Q: What surface does this nanobody cover on its target, mitogen-activated protein kinase kinase kinase 7-like isoform X1 from the nasuta subgroup of fruit flies?

The target sequence, possibly a single domain: MTKMVGEFYYMAPEIVEVSKYTEKCDVYSFGIILWEVMSRKKPFYNLENKTSYFILNKVIEGLRPDVNDLNDVNGIQNSAQIKMWITNCWDADPEKRPTMHELMTNFTHIV

The starting nanobody: QVQLVESGGGLVQAGGSLRLSCAASGFTSPIFRMHWYRQAPGKEREWVAAIRVEGGTTHYADSVKGRFTISRDNAKNTVYLQMNSLKPEDTAVYYCNVLRINEGERLEQYWGQGTQVTVSA

Folding the sequences together gives this model.
Amino acid sequence: MTKMVGEFYYMAPEIVEVSKYTEKCDVYSFGIILWEVMSRKKPFYNLENKTSYFILNKVIEGLRPDVNDLNDVNGIQNSAQIKMWITNCWDADPEKRPTMHELMTNFTHIV
Amino acid sequence: QVQLVESGGGLVQAGGSLRLSCAASGFTSPIFRMHWYRQAPGKEREWVAAIRVEGGTTHYADSVKGRFTISRDNAKNTVYLQMNSLKPEDTAVYYCNVLRINEGERLEQYWGQGTQVTVSA
């Protein structure tokens, strides 16, 4: 039976490499979404080649949305802490990502 | 109509070798990744090996590194798993898995029915 996988912008690399779905995949997706919200831009908006094939291969190799897009968002200063949480959420190693519990506990502190 | 057919399983003594095959047919767009998984009785399915269709880069689970080799026949859309130095703990149903990107730019995965590998002491 064919199983559809979600939107490729938010897809953790281990889904592609090993077809493994854990809560750490949701943490990865959260990091991408948080970057999108805080930057007010779409992931990879500035790339000429936006096909799933190209993006997924590059993400597996380490490509991430540009953290510099977090530095100047309508006069709102994103703290080094918010940038650290985003980059931790999308770490290539799922074991280095926070758990969902750690995210919920620490993220509400930052707001 | 997409089909994945595994073959090459069987009974073998510890220290022996087997070569599994997975023939993929019916794909209308390029295959992105090909994987082998296995599932031992009473255990969860575990990833074993992966091969990128383009470039041929391979990856292996630690439990099989140095003993198993994944390869692909570009002409036949067939992936192989050469299993050497087999151990009783390698006993499992082995599954072929294919990832493709469909016409709507979405990732899909397909599973074969599996082939039994039994390694006797």

A: It covers the target's opening strands, the patch from Val16 to Ser19, and a helical face from Ser52 to Asn57. Numbering is sequential along each chain, with no antibody scheme, and every replacement is in the binder. All structures and binding effects here are model predictions, not laboratory measurements.

Q: Would Glu105→Met + Tyr110→Thr tighten or loosen the grip on the target?

A: Loosen it, by prediction. In CDR3, Glu105 hydrogen-bonds to target Ser52 and Tyr110 rests against target Thr2. The mutant has no reliable placement, so neither replacement can be singled out. The start remains the working design.

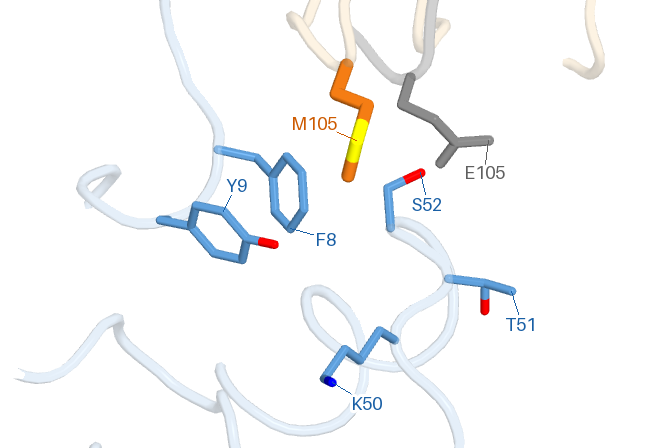
Glu105→Met near target Phe8, Tyr9 and Ser52, with the old side chain gray, the new one orange and target residues blue. In every panel, a dashed line is a polar contact in that particular model; some don't hold up in repeat predictions, and the text doesn't count them.

Q: Does Arg33→Phe + Arg52→Lys + Leu99→Tyr help or hurt?

A: It is predicted to help. Both arginines give up salt bridges to target Glu17. Phe33 in CDR1 instead lies against target Val16 and Glu17, Lys52 in CDR2 hydrogen-bonds to target Asn57, and Tyr99 in CDR3 keeps leucine's contact with Val16. Covering this patch may matter more than pairing its charge. This becomes the working design.

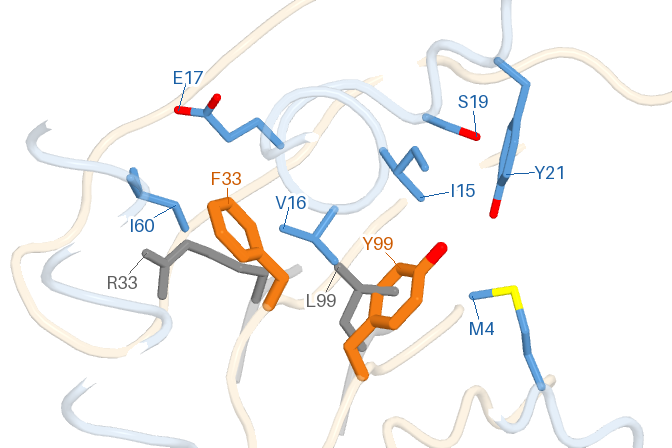
Arg33→Phe and Leu99→Tyr around target Val16 and Glu17.

Q: If we introduced Lys52→Thr + Gln109→Tyr, should we expect the binder to improve?

A: No, expect a steep decline. Threonine may be too short to replace lysine's bond to target Asn57, while tyrosine adds bulk where Gln109 only grazes the target's first strand. No dependable complex emerges to separate those possibilities.

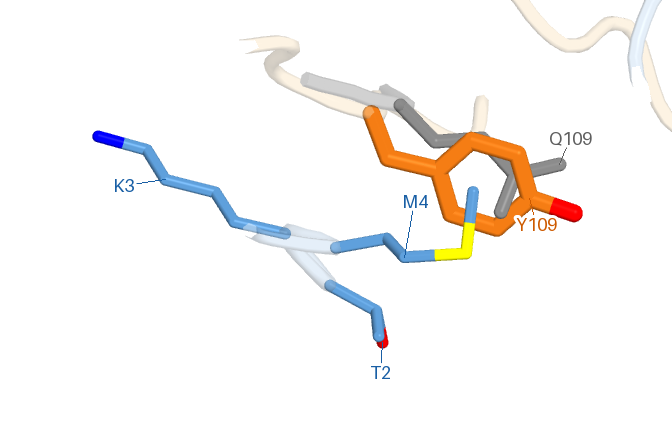
Gln109→Tyr, overlaid on the earlier pose, beside target Thr2, Lys3 and Met4.

Q: Tell me if Lys52→Arg compromises binding.

A: It doesn't; predicted binding strengthens. Lysine bonds only to target Asn57. The restored arginine bonds to that residue's side chain and backbone, leans on target Ile60 and forms a salt bridge with target Glu61. Its long reach and broad charged tip seem to suit this helix. The working design adopts it.

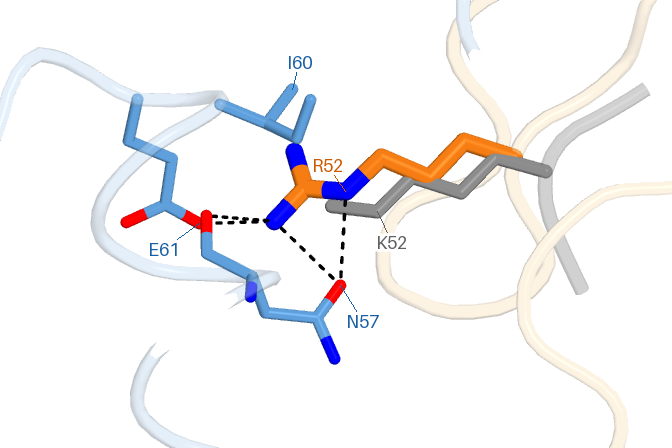
Lys52→Arg beside target Asn57, Ile60 and Glu61.

Q: Would Phe32→His + Leu107→Ile make the grip tighter or looser?

A: Much looser, the model predicts. Phe32 in CDR1 nestles among target Val16, Tyr53, Leu56, Asn57 and Ile60, and Leu107 in CDR3 touches target Met11. The mutant's placement is uncertain, but a polar ring or a differently branched chain could disturb these greasy contacts.

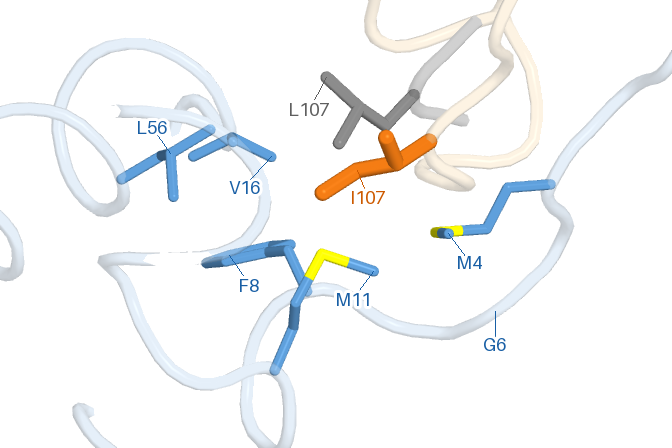
Leu107→Ile near target Phe8, Met11 and Val16.

Q: Is Phe32→Leu + Phe33→Lys a help or a hindrance?

A: A major hindrance in the prediction. Both rings cover target Val16 and Ile60, and without them the model cannot place the binder with confidence. Lysine could in principle pair with target Glu17, but that apparently does not repay the lost nonpolar surface.

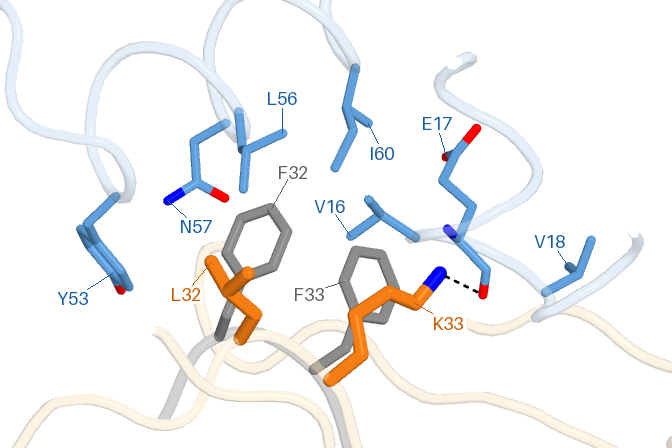
Phe32→Leu and Phe33→Lys near target Val16, Glu17 and Ile60.

Q: With Tyr99→Leu + Leu107→Phe, should we expect an improvement?

A: No, expect a decline. Leu99 still touches target Val16, and Phe107 extends beyond target Met11 to Phe8, Val16 and Leu56. Binder Arg52 loses some contact with target Glu61, but the contacts do not clearly explain the result. Touching more residues need not mean fitting better.

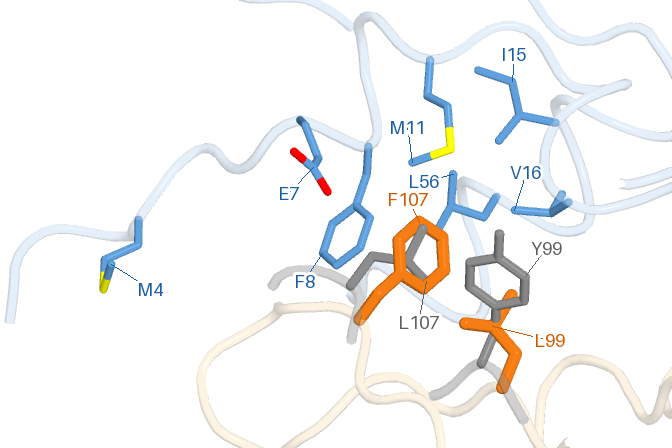
Tyr99→Leu and Leu107→Phe near target Phe8, Met11, Val16 and Leu56.

Q: Tell me whether Phe32→Tyr compromises binding.

A: Yes, predicted binding is severely compromised. One added hydroxyl leaves the complex without a trustworthy arrangement. The largely nonpolar site around target Val16, Leu56 and Ile60 probably lacks room or a bonding partner for it.

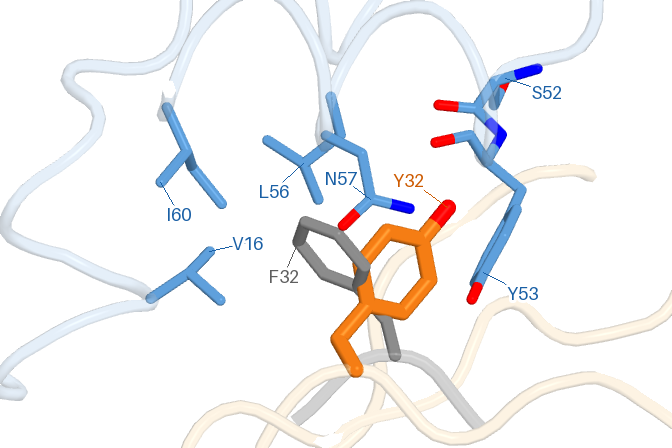
Phe32→Tyr among target Val16, Tyr53, Leu56 and Ile60.

Q: Would Ala50→Leu + Val53→Gln tighten or loosen the hold?

A: Loosen it greatly, according to the model. These CDR2 residues merely brush target Glu17 and Tyr53, respectively. Larger side chains might crowd the interface or reshape the loop, but the mutant's position is too uncertain to tell.

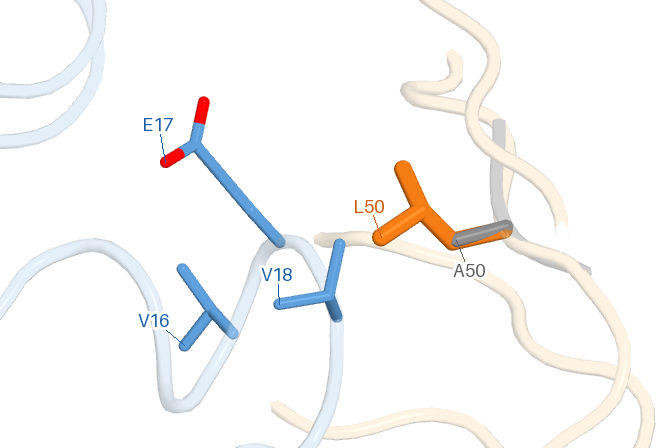
Ala50→Leu, overlaid on the earlier pose, near target Val16, Glu17 and Val18.

Q: Does Tyr99→Pro + Leu107→Gly help or hurt?

A: It is expected to hurt badly. The side chains meeting target Val16 and Met11 are both cut back, and no convincing complex forms. Proline's rigidity and glycine's flexibility may also unsettle CDR3.

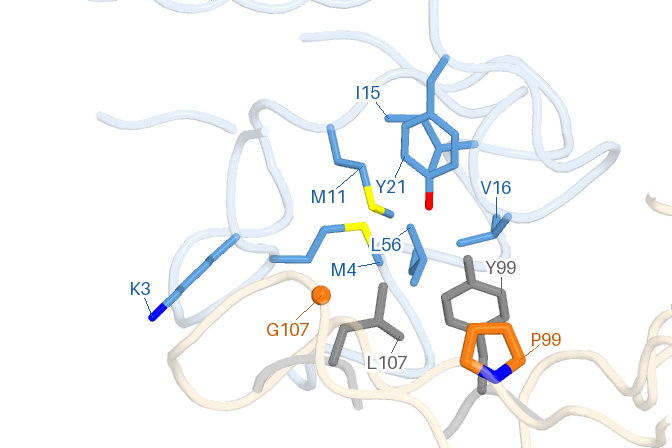
Tyr99→Pro and Leu107→Gly, overlaid on the earlier pose, near target Met11 and Val16.

Q: If we introduced Arg52→Ser, should the binder improve?

A: No, expect a sharp decline. Serine is uncharged and presumably too short to reach target Asn57, Ile60 and Glu61 as arginine does. This replacement alone leaves the binding position unresolved.

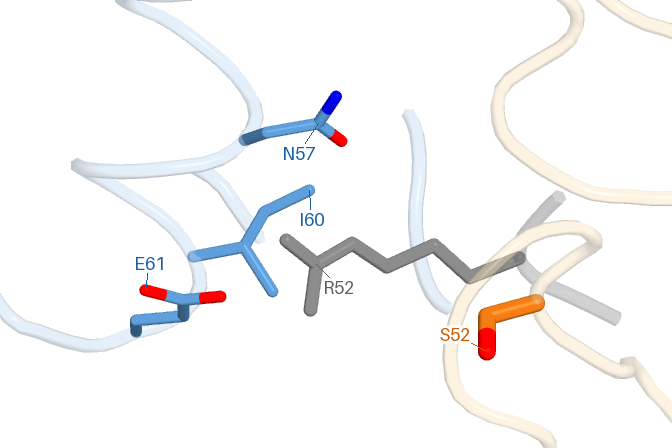
Arg52→Ser opposite target Asn57, Ile60 and Glu61.

Q: Tell me if Ile31→Leu + Arg52→Glu + Ile101→Pro compromises binding.

A: Yes, heavily, in the prediction. Ile31 only skims target Tyr53, but Ile101 in CDR3 sits against target Ser52, Tyr53 and Leu56, and Arg52 pairs with target Glu61. Charge repulsion there is plausible, though three changes and no reliable structure leave the cause open.

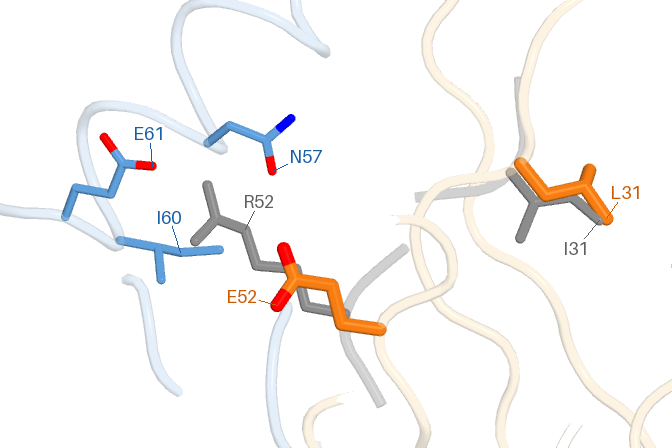
Ile31→Leu and Arg52→Glu, shown with target Asn57, Ile60 and Glu61.

Q: On the current working design, would Glu105→Met + Tyr110→Thr tighten or loosen the grip?

A: Tighten it, the model now predicts. Glutamate's bonds to target Ser52 give way to methionine lying against target Phe8, Tyr9, Ser52 and Ile55, with a backbone bond to Phe8. Binder Leu107 gains a backbone bond to target Gly6. Neither residue at 110 makes lasting contact.

The same pair fared worse in the starting design, so its benefit appears to depend on Phe33, Tyr99 or both, perhaps because they steady the binder's position. Both replacements join the working design.

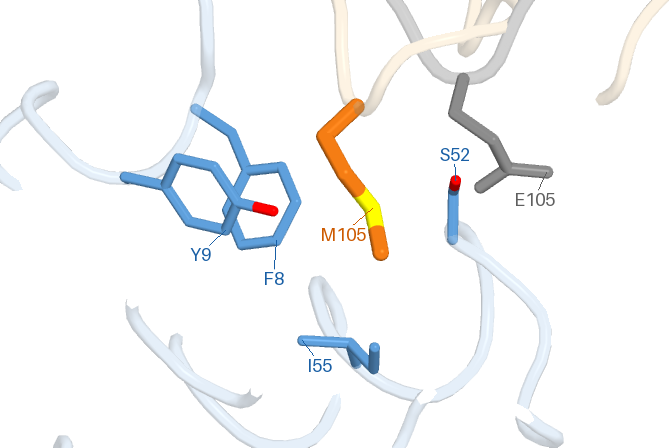
Glu105→Met, with the old binder overlaid on the new pose, near target Phe8, Tyr9, Ser52 and Ile55.

Q: Does Ile101→Val + Gly104→Ser help or hurt?

A: It hurts substantially, by prediction. Val101 keeps contact with target Ser52 but loses Tyr53 and Leu56, and Ser104 lacks even glycine's faint touch on target Glu7. Glycine may permit a CDR3 bend that serine resists, although neither change is tested alone.

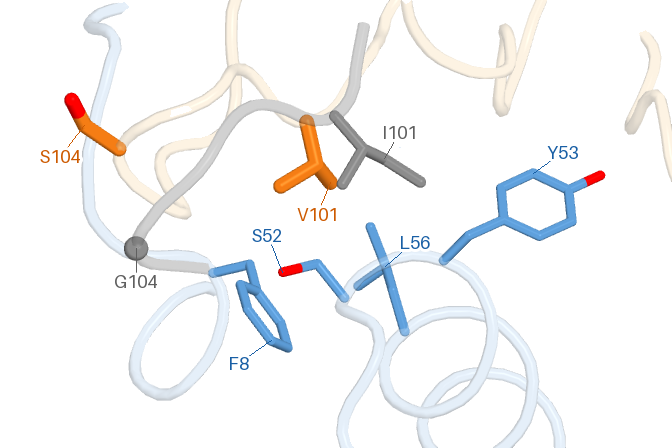
Ile101→Val and Gly104→Ser near target Phe8, Ser52, Tyr53 and Leu56.

Q: Should we expect Phe32→Tyr + Glu54→Pro to improve the binder?

A: No, expect a large decline. Tyr32 touches only target Tyr53, giving up Val16, Leu56, Asn57 and Ile60, which fits the idea that its hydroxyl is unwelcome there. Proline in CDR2 also loses glutamate's hydrogen bond to target Tyr53. New contacts elsewhere evidently fail to compensate.

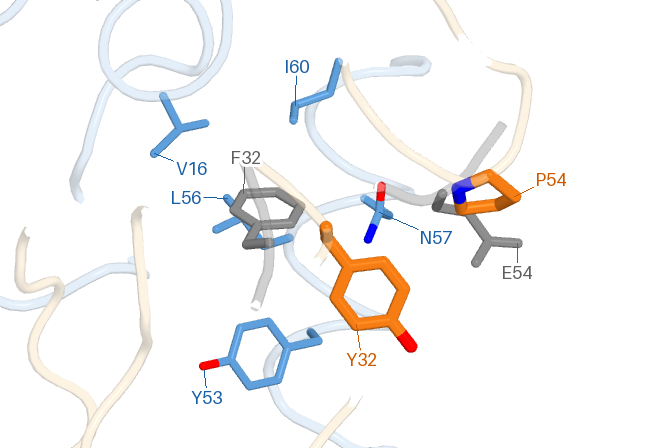
Phe32→Tyr and Glu54→Pro near target Tyr53, Leu56 and Asn57.

Q: Tell me if Phe33→Ile + Ile101→Val compromises binding.

A: It doesn't; it is predicted to strengthen it. Ile33 still covers target Val16 and Glu17, though no longer Ile60, and binder His59 gains a hydrogen bond to Glu17. With Gly104 intact, Val101 retains target Ser52, Tyr53 and Leu56, suggesting that valine alone does not explain the earlier decline. The smaller side chains may settle better together, and both enter the working design.

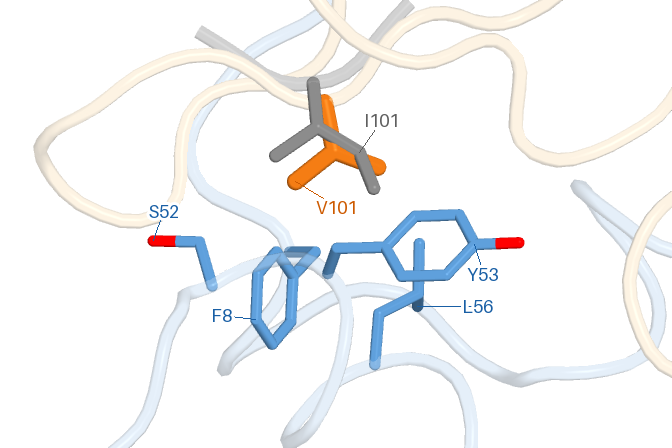
Ile101→Val beside target Ser52, Tyr53 and Leu56.

Q: Which design is best overall?

A: This last one, predicted to bind far better than the start, with a confidently modelled interface. It carries Arg33→Ile + Leu99→Tyr + Ile101→Val + Glu105→Met + Tyr110→Thr.

Its sequence: QVQLVESGGGLVQAGGSLRLSCAASGFTSPIFIMHWYRQAPGKEREWVAAIRVEGGTTHYADSVKGRFTISRDNAKNTVYLQMNSLKPEDTAVYYCNVYRVNEGMRLEQTWGQGTQVTVSA

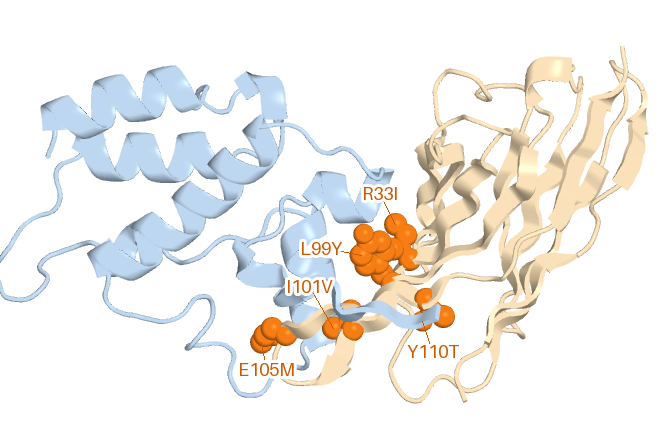
The final complex, with the target pale blue, the binder pale orange and side chains that differ from the start as orange spheres.

Q: What does this target want from a binder?

A: The predictions favor nonpolar cover over target Val16 and the neighboring helix: phenylalanine at binder position 32, a hydrophobic residue at 33, Tyr99, and valine or isoleucine at 101. With that in place, they favor Met105 against target Phe8, Tyr9 and Ile55. Leu107 meets target Met11, while the CDR3 backbone pairs with the target's opening strands.

Among polar contacts, they favor a long, positive side chain at 52, preferably arginine, reaching target Asn57 and Glu61. Binder His35, Tyr37, Glu54 and His59 supply further hydrogen bonds.

The clearest things to avoid are a hydroxyl on the ring at 32 and a short side chain at 52. Prolines in the contacting loops, extra bulk at 50, 53 or 107, and loss of Gly104 also look unfavorable, though each appears only alongside other replacements.